# Side-chain preferences of a minibinder against ArdA

The surface that the binder covers on the antirestriction protein ArdA, from Bacillota, is formed by β-strands and their adjoining loops, where aromatic and aliphatic side chains lie among charged and polar ones. The binder, a 73-residue miniprotein, lays two helices across it. Nothing here was tested at the bench: all structures and all changes in binding are computed.

The target sequence, which may be one domain of the protein, is: MAEMKVFVINLDEQEKDTGCAWFTLPCNIEALKQSIGLPPDSDRYLISDYDFPFEILQDTDLDLLNNVCLAISESEIPHEDIPAIQREWFSNLQELEAGFCNITYHRNCSDMEKTSEHFLCVHGRFYEYNE

The starting design is: NEELMELTRAYLRYAQAVKERDPGLAPEVDRVLVAGARTFTYYVVYRDYDKFREAFAEARRLFEELAELARGQ

Here is the predicted structure of the unmutated complex.
Amino acid sequence: MAEMKVFVINLDEQEKDTGCAWFTLPCNIEALKQSIGLPPDSDRYLISDYDFPFEILQDTDLDLLNNVCLAISESEIPHEDIPAIQREWFSNLQELEAGFCNITYHRNCSDMEKTSEHFLCVHGRFYEYNE
Amino acid sequence: NEELMELTRAYLRYAQAVKERDPGLAPEVDRVLVAGARTFTYYVVYRDYDKFREAFAEARRLFEELAELARGQ
Repeated sequence: MAEMKVFVINLDEQEKDTGCAWFTLPCNIEALKQSIGLPPDSDRYLISDYDFPFEILQDTDLDLLNNVCLAISESEIPHEDIPAIQREWFSNLQELEAGFCNITYHRNCSDMEKTSEHFLCVHGRFYEYNE
Repeated sequence: NEELMELTRAYLRYAQAVKERDPGLAPEVDRVLVAGARTFTYYVVYRDYDKFREAFAEARRLFEELAELARGQ
């Protein structure tokens, strides 16, 4: 399974050898920023590369992304199913963060082909979304 | 320039894999990572294509040096 990794560049540290690094999420975002020389409230960074189950933007808010990664890591949902879940029920990362807790993974469901707005089958696994 | 950006991404992914496999090469890995970061910054932020190409050439040189060291392991 793909890990949840980002390469983060401090845009203000052009001359230091420590202004960028790979990080595995979830992590402590304040510590992440400190390790590459960013103030904790700074947004002066670029996510230039990543290894993630889904696509992320270069200017994605790290706290938001980290919260999603926490939710995924604490769940029983395999990372490979997250892209389909996101495509089916969420328009953006903010919606995924807010709605992740509304997903039910039905572990004993058979191979039912339900593709309604409330149900999703991915790789033989069955999920339900209820607000 | 997009081809050079994709190569830079490949160098960064390779370097990280080396660091995970052989922690003793961390200083050499970090030099590749920083050179790649400068490449992105000149291309994306400053749009200074001369400096972008200089940074890329340095990243490639450092990548090649790292690759030689990793093969000696």

Each step makes one mutation in the incumbent, the highest-ranked design so far, and is judged against it.

## The charged positions of helix 1

Step 1, R9E, is predicted to diminish binding. The binder's R9 hydrogen-bonds to the backbone of target S48 and rests against D49, whereas the variant cannot be placed with confidence. Glutamate's side chain cannot donate that bond, and its charge is probably unwelcome beside an aspartate.

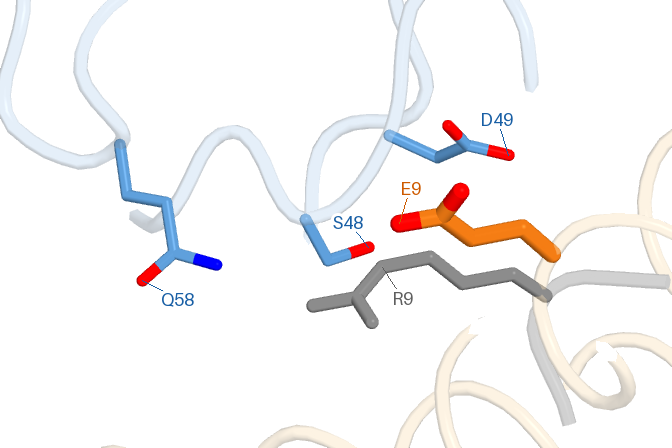
R9E is shown with the old side chain in gray, the new one in orange, and target S48, D49 and Q58 in blue. The close-ups each come from a single predicted structure, whose polar contacts are dashed; the text counts only contacts that most of the models share.

With E20Y, step 2, the design is predicted to bind worse. The binder's E20 forms a salt bridge with target K5, which a neutral tyrosine cannot reproduce. That loss may be why no reliable complex emerges.

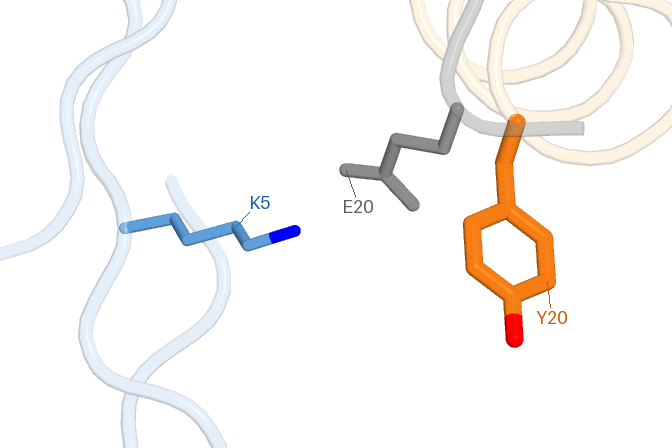
E20Y is shown beside target K5.

Step 3, R9T, underperforms in silico, and its binding mode is uncertain. Threonine brings no negative charge, so repulsion alone cannot explain both results at this position. More likely, each variant misses the long, positive side chain that reaches target S48 and D49.

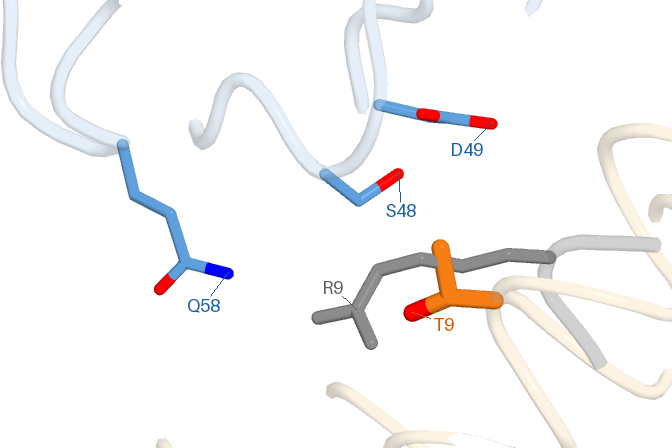
R9T is shown with target S48, D49 and Q58.

E20R, in step 4, is expected to reduce affinity. The acid that paired with target K5 becomes a like charge, and no dependable pose results. Read alongside E20Y, this suggests that the position's value lies in its negative charge.

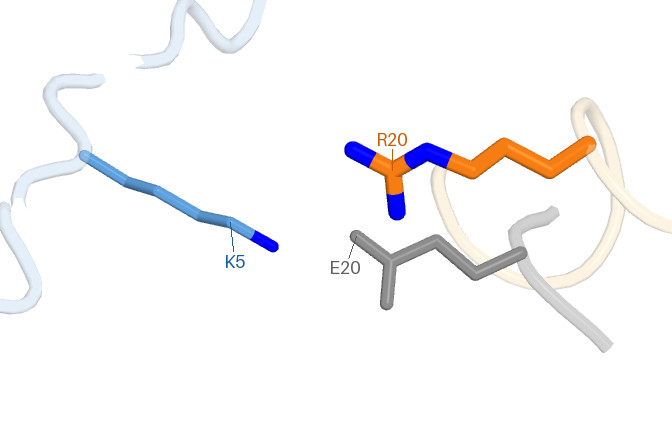
E20R is drawn next to target K5.

## Along helix 2

In step 5, L33P is predicted to diminish binding. The binder's L33 lies against the rings of target F7 and W22, while the variant finds no clear placement. Proline offers less hydrophobic reach and lacks the backbone NH that a helix uses, so packing and helix shape may both suffer.

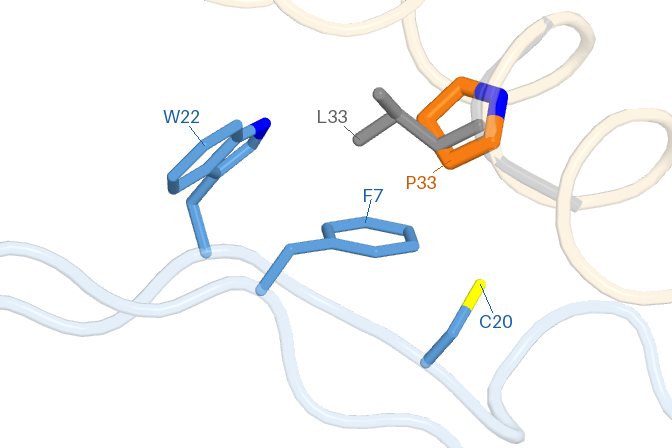
The L33P variant is laid onto the earlier design's pose, with target F7, C20 and W22.

Step 6 introduces R38S, and the variant is predicted to bind worse. The binder's R38 hydrogen-bonds to the backbone of Q14 in a target loop. Serine is presumably too short to span that gap, although the modelled complex is too uncertain to confirm it.

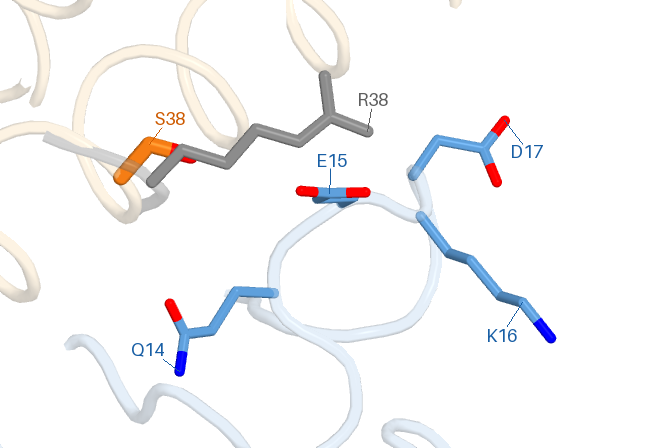
R38S is shown with target Q14, E15, K16 and D17.

Step 7, V44M, is predicted to boost binding. The binder's V44 touches only L46 of the target, whereas methionine keeps that contact and extends to Q58. Binder F40 also gains a contact with target F7. A longer, flexible hydrophobic side chain appears to fit this patch more fully, and the V44M design becomes the incumbent.

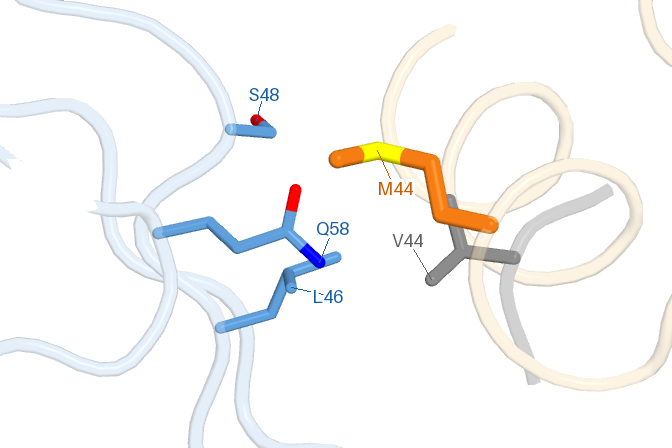
V44M is shown among target L46, S48 and Q58.

## The hydrophobic strand surface and its neighbouring loop

Q16Y, on helix 1 in step 8, is expected to reduce affinity sharply. The binder's Q16 lies against target W22, and with tyrosine there the complex is no longer well defined. A rigid ring may fit poorly where a slender, flexible amide sat.

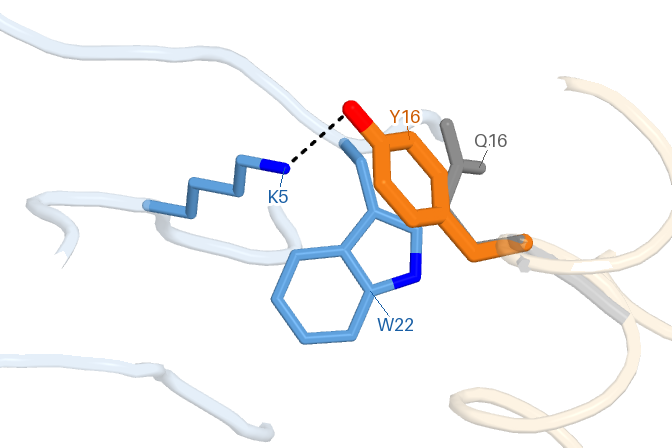
Q16Y is shown with target K5 and W22.

Step 9, A37Q on helix 2, underperforms badly in silico. The methyl group of binder A37 nestles among target F7, I9 and C20. Glutamine yields no trustworthy pose, probably because it is too large for this snug, nonpolar site.

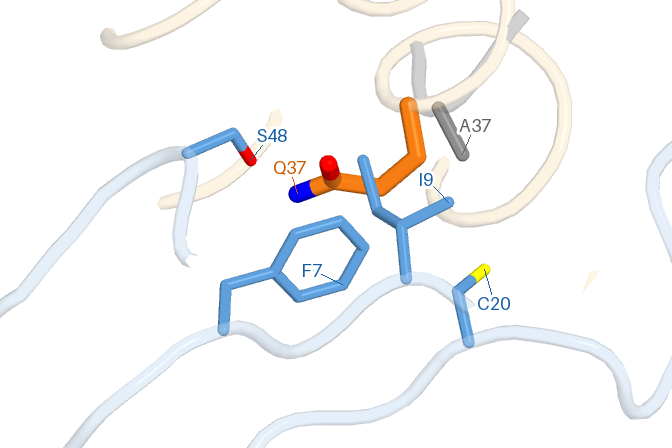
The A37Q variant is superimposed on the earlier design's pose, with target F7, I9, C20 and S48.

V34L, step 10, is predicted to leave binding about unchanged. This helix 2 position faces a target loop, where valine touches D17 and leucine touches K16 instead. One peripheral contact seems to substitute for the other, and the incumbent keeps its valine.

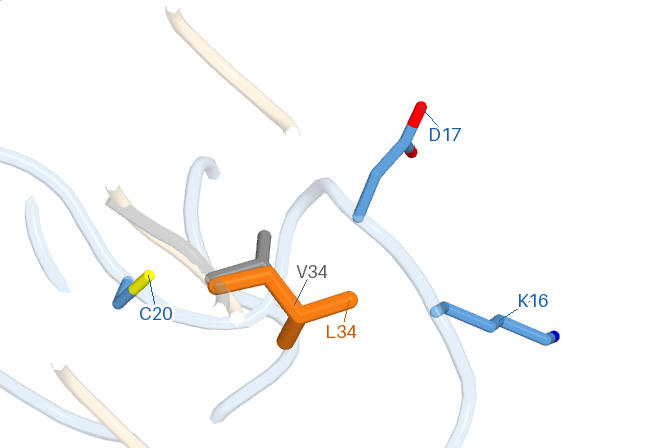
V34L is drawn with target K16, D17 and C20.

With Q16I in step 11, the design is predicted to bind far worse. No credible pose shows what replaces glutamine's contact with target W22. Isoleucine branches close to the backbone and, like tyrosine, lacks the amide, so shape or polarity could be responsible.

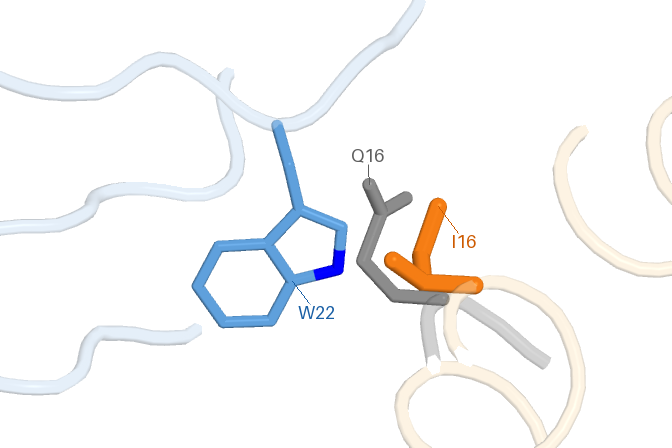
Q16I is shown beside target W22.

Step 12, V34D, is predicted to diminish binding greatly. The variant's placement is unresolved, but aspartate would put a negative charge where valine touches target D17. Since leucine is tolerated, repulsion is a plausible cause, as is aspartate's low helix propensity.

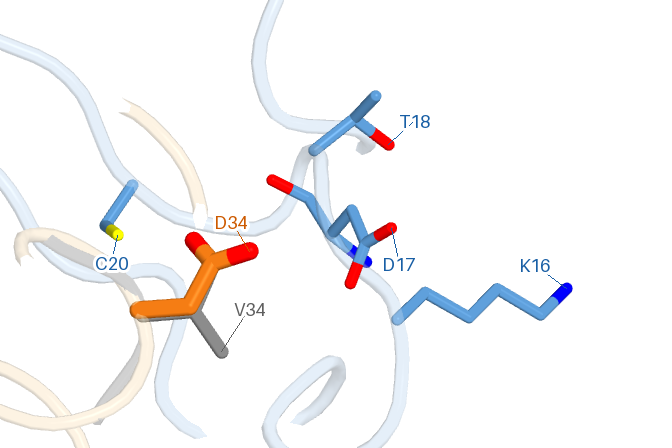
The V34D variant is overlaid on the earlier design's pose, with target K16, D17, T18 and C20.

In step 13, A37L is expected to reduce affinity severely. Leucine matches the nonpolar character of alanine's neighbours, target F7, I9 and C20, yet it gives no settled complex. With polar and nonpolar replacements both faring so poorly, size is the likely constraint.

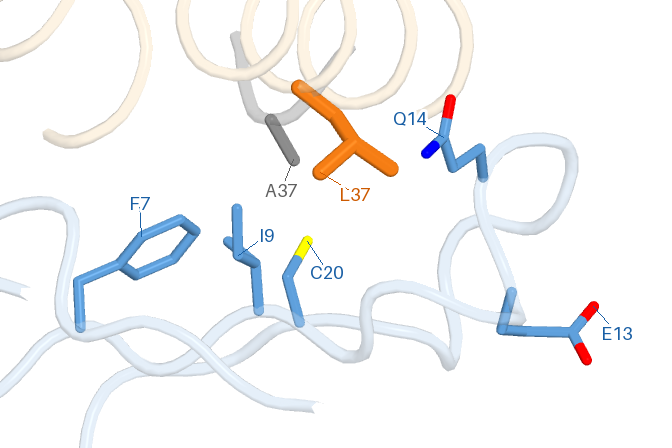
A37L is shown with target F7, I9, E13, Q14 and C20.

Step 14, F40S on helix 2, is predicted to boost binding greatly. The binder's F40 sits against target F7, I9 and S48, whereas serine only grazes I9, L46 and S48. Elsewhere, a backbone hydrogen bond appears between binder L12 and target W22. The sparser local contacts do not explain the gain, though removing the ring may let the helices settle more favorably. F40S joins V44M in the incumbent.

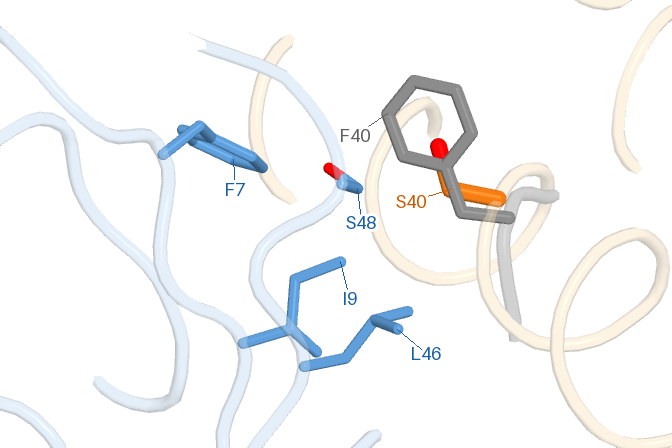
F40S is shown among target F7, I9, L46 and S48.

## Helix 1 against target K5 and W22

E20L, step 15, underperforms by a wide margin in silico. Leucine cannot form the salt bridge to target K5, and the binder's position becomes uncertain. Aromatic, basic and aliphatic replacements all rank below glutamate, which points to the charge pair as the feature that matters.

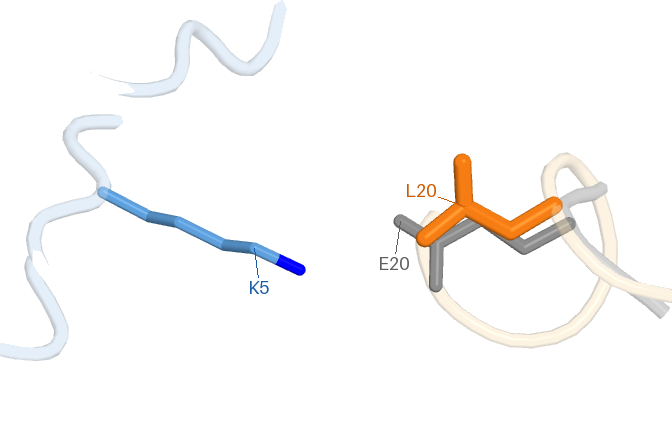
The E20L variant is laid onto the earlier design's pose, beside target K5.

With R13W, step 16, the design is predicted to bind better. In the incumbent, R13 touches target W22, forms a salt bridge with D49 and hydrogen-bonds to the backbone of Y50. Tryptophan gives up the salt bridge and the backbone bond, but hydrogen-bonds to target D49 and lies against K5, W22 and D51. Binder L12 also gains packing against target W22. The broad indole seems to repay the lost charge by covering more surface while still offering a donor, and R13W is carried forward.

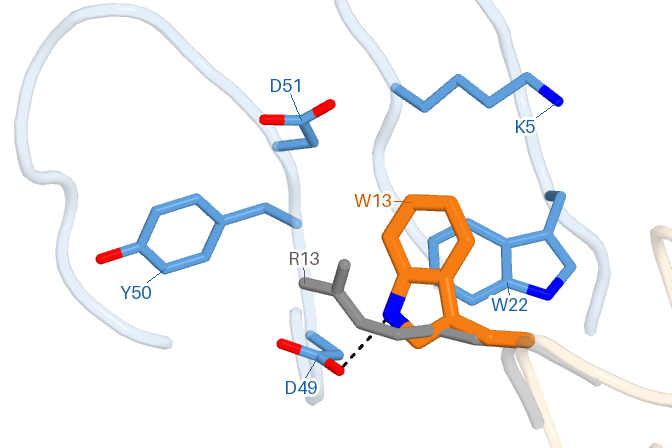
R13W is shown with target K5, W22, D49, Y50 and D51.

Step 17 makes Q16Y in this new background, where it is expected to reduce affinity. Tyrosine keeps glutamine's contact with target W22, and it both touches and hydrogen-bonds to K5. However, the salt bridge between binder E20 and target K5 disappears. The ring appears to crowd out a more valuable partner, which would also fit the result of step 8. The incumbent retains Q16.

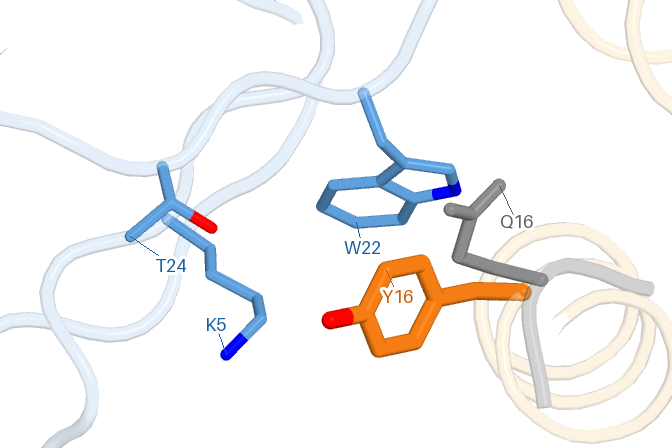
Q16Y is drawn with target K5, W22 and T24.

## The interface as a whole

The best design carries R13W, F40S and V44M. It far outperforms the starting design in silico, and its interface is predicted with confidence.

Its sequence is: NEELMELTRAYLWYAQAVKERDPGLAPEVDRVLVAGARTSTYYMVYRDYDKFREAFAEARRLFEELAELARGQ

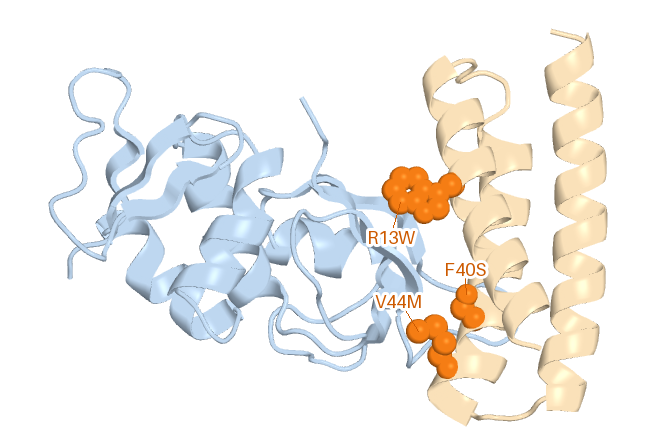
The final complex is shown with the target in pale blue, the binder in pale orange, and the side chains that differ from the start as orange spheres.

The predictions favor a closely fitted hydrophobic centre, with binder L12, L33 and A37 covering target F7, I9, C20 and W22. Position 37 does best as alanine, and serine is much preferred to phenylalanine at 40. Larger side chains are rewarded at 13, where tryptophan combines packing with a hydrogen bond, and at 44, where methionine reaches target L46, S48 and Q58.

Around this centre, the models favor an acid at binder position 20 to pair with target K5, glutamine at 16 against target W22, and arginines at 9 and 38, which in the best design bond to the target backbone at S48 and E15. On the binder, they argue against bulk at 37, tyrosine or isoleucine at 16, proline at 33, acids at 9 or 34, shortening either of those arginines, and any change that costs E20 its salt bridge.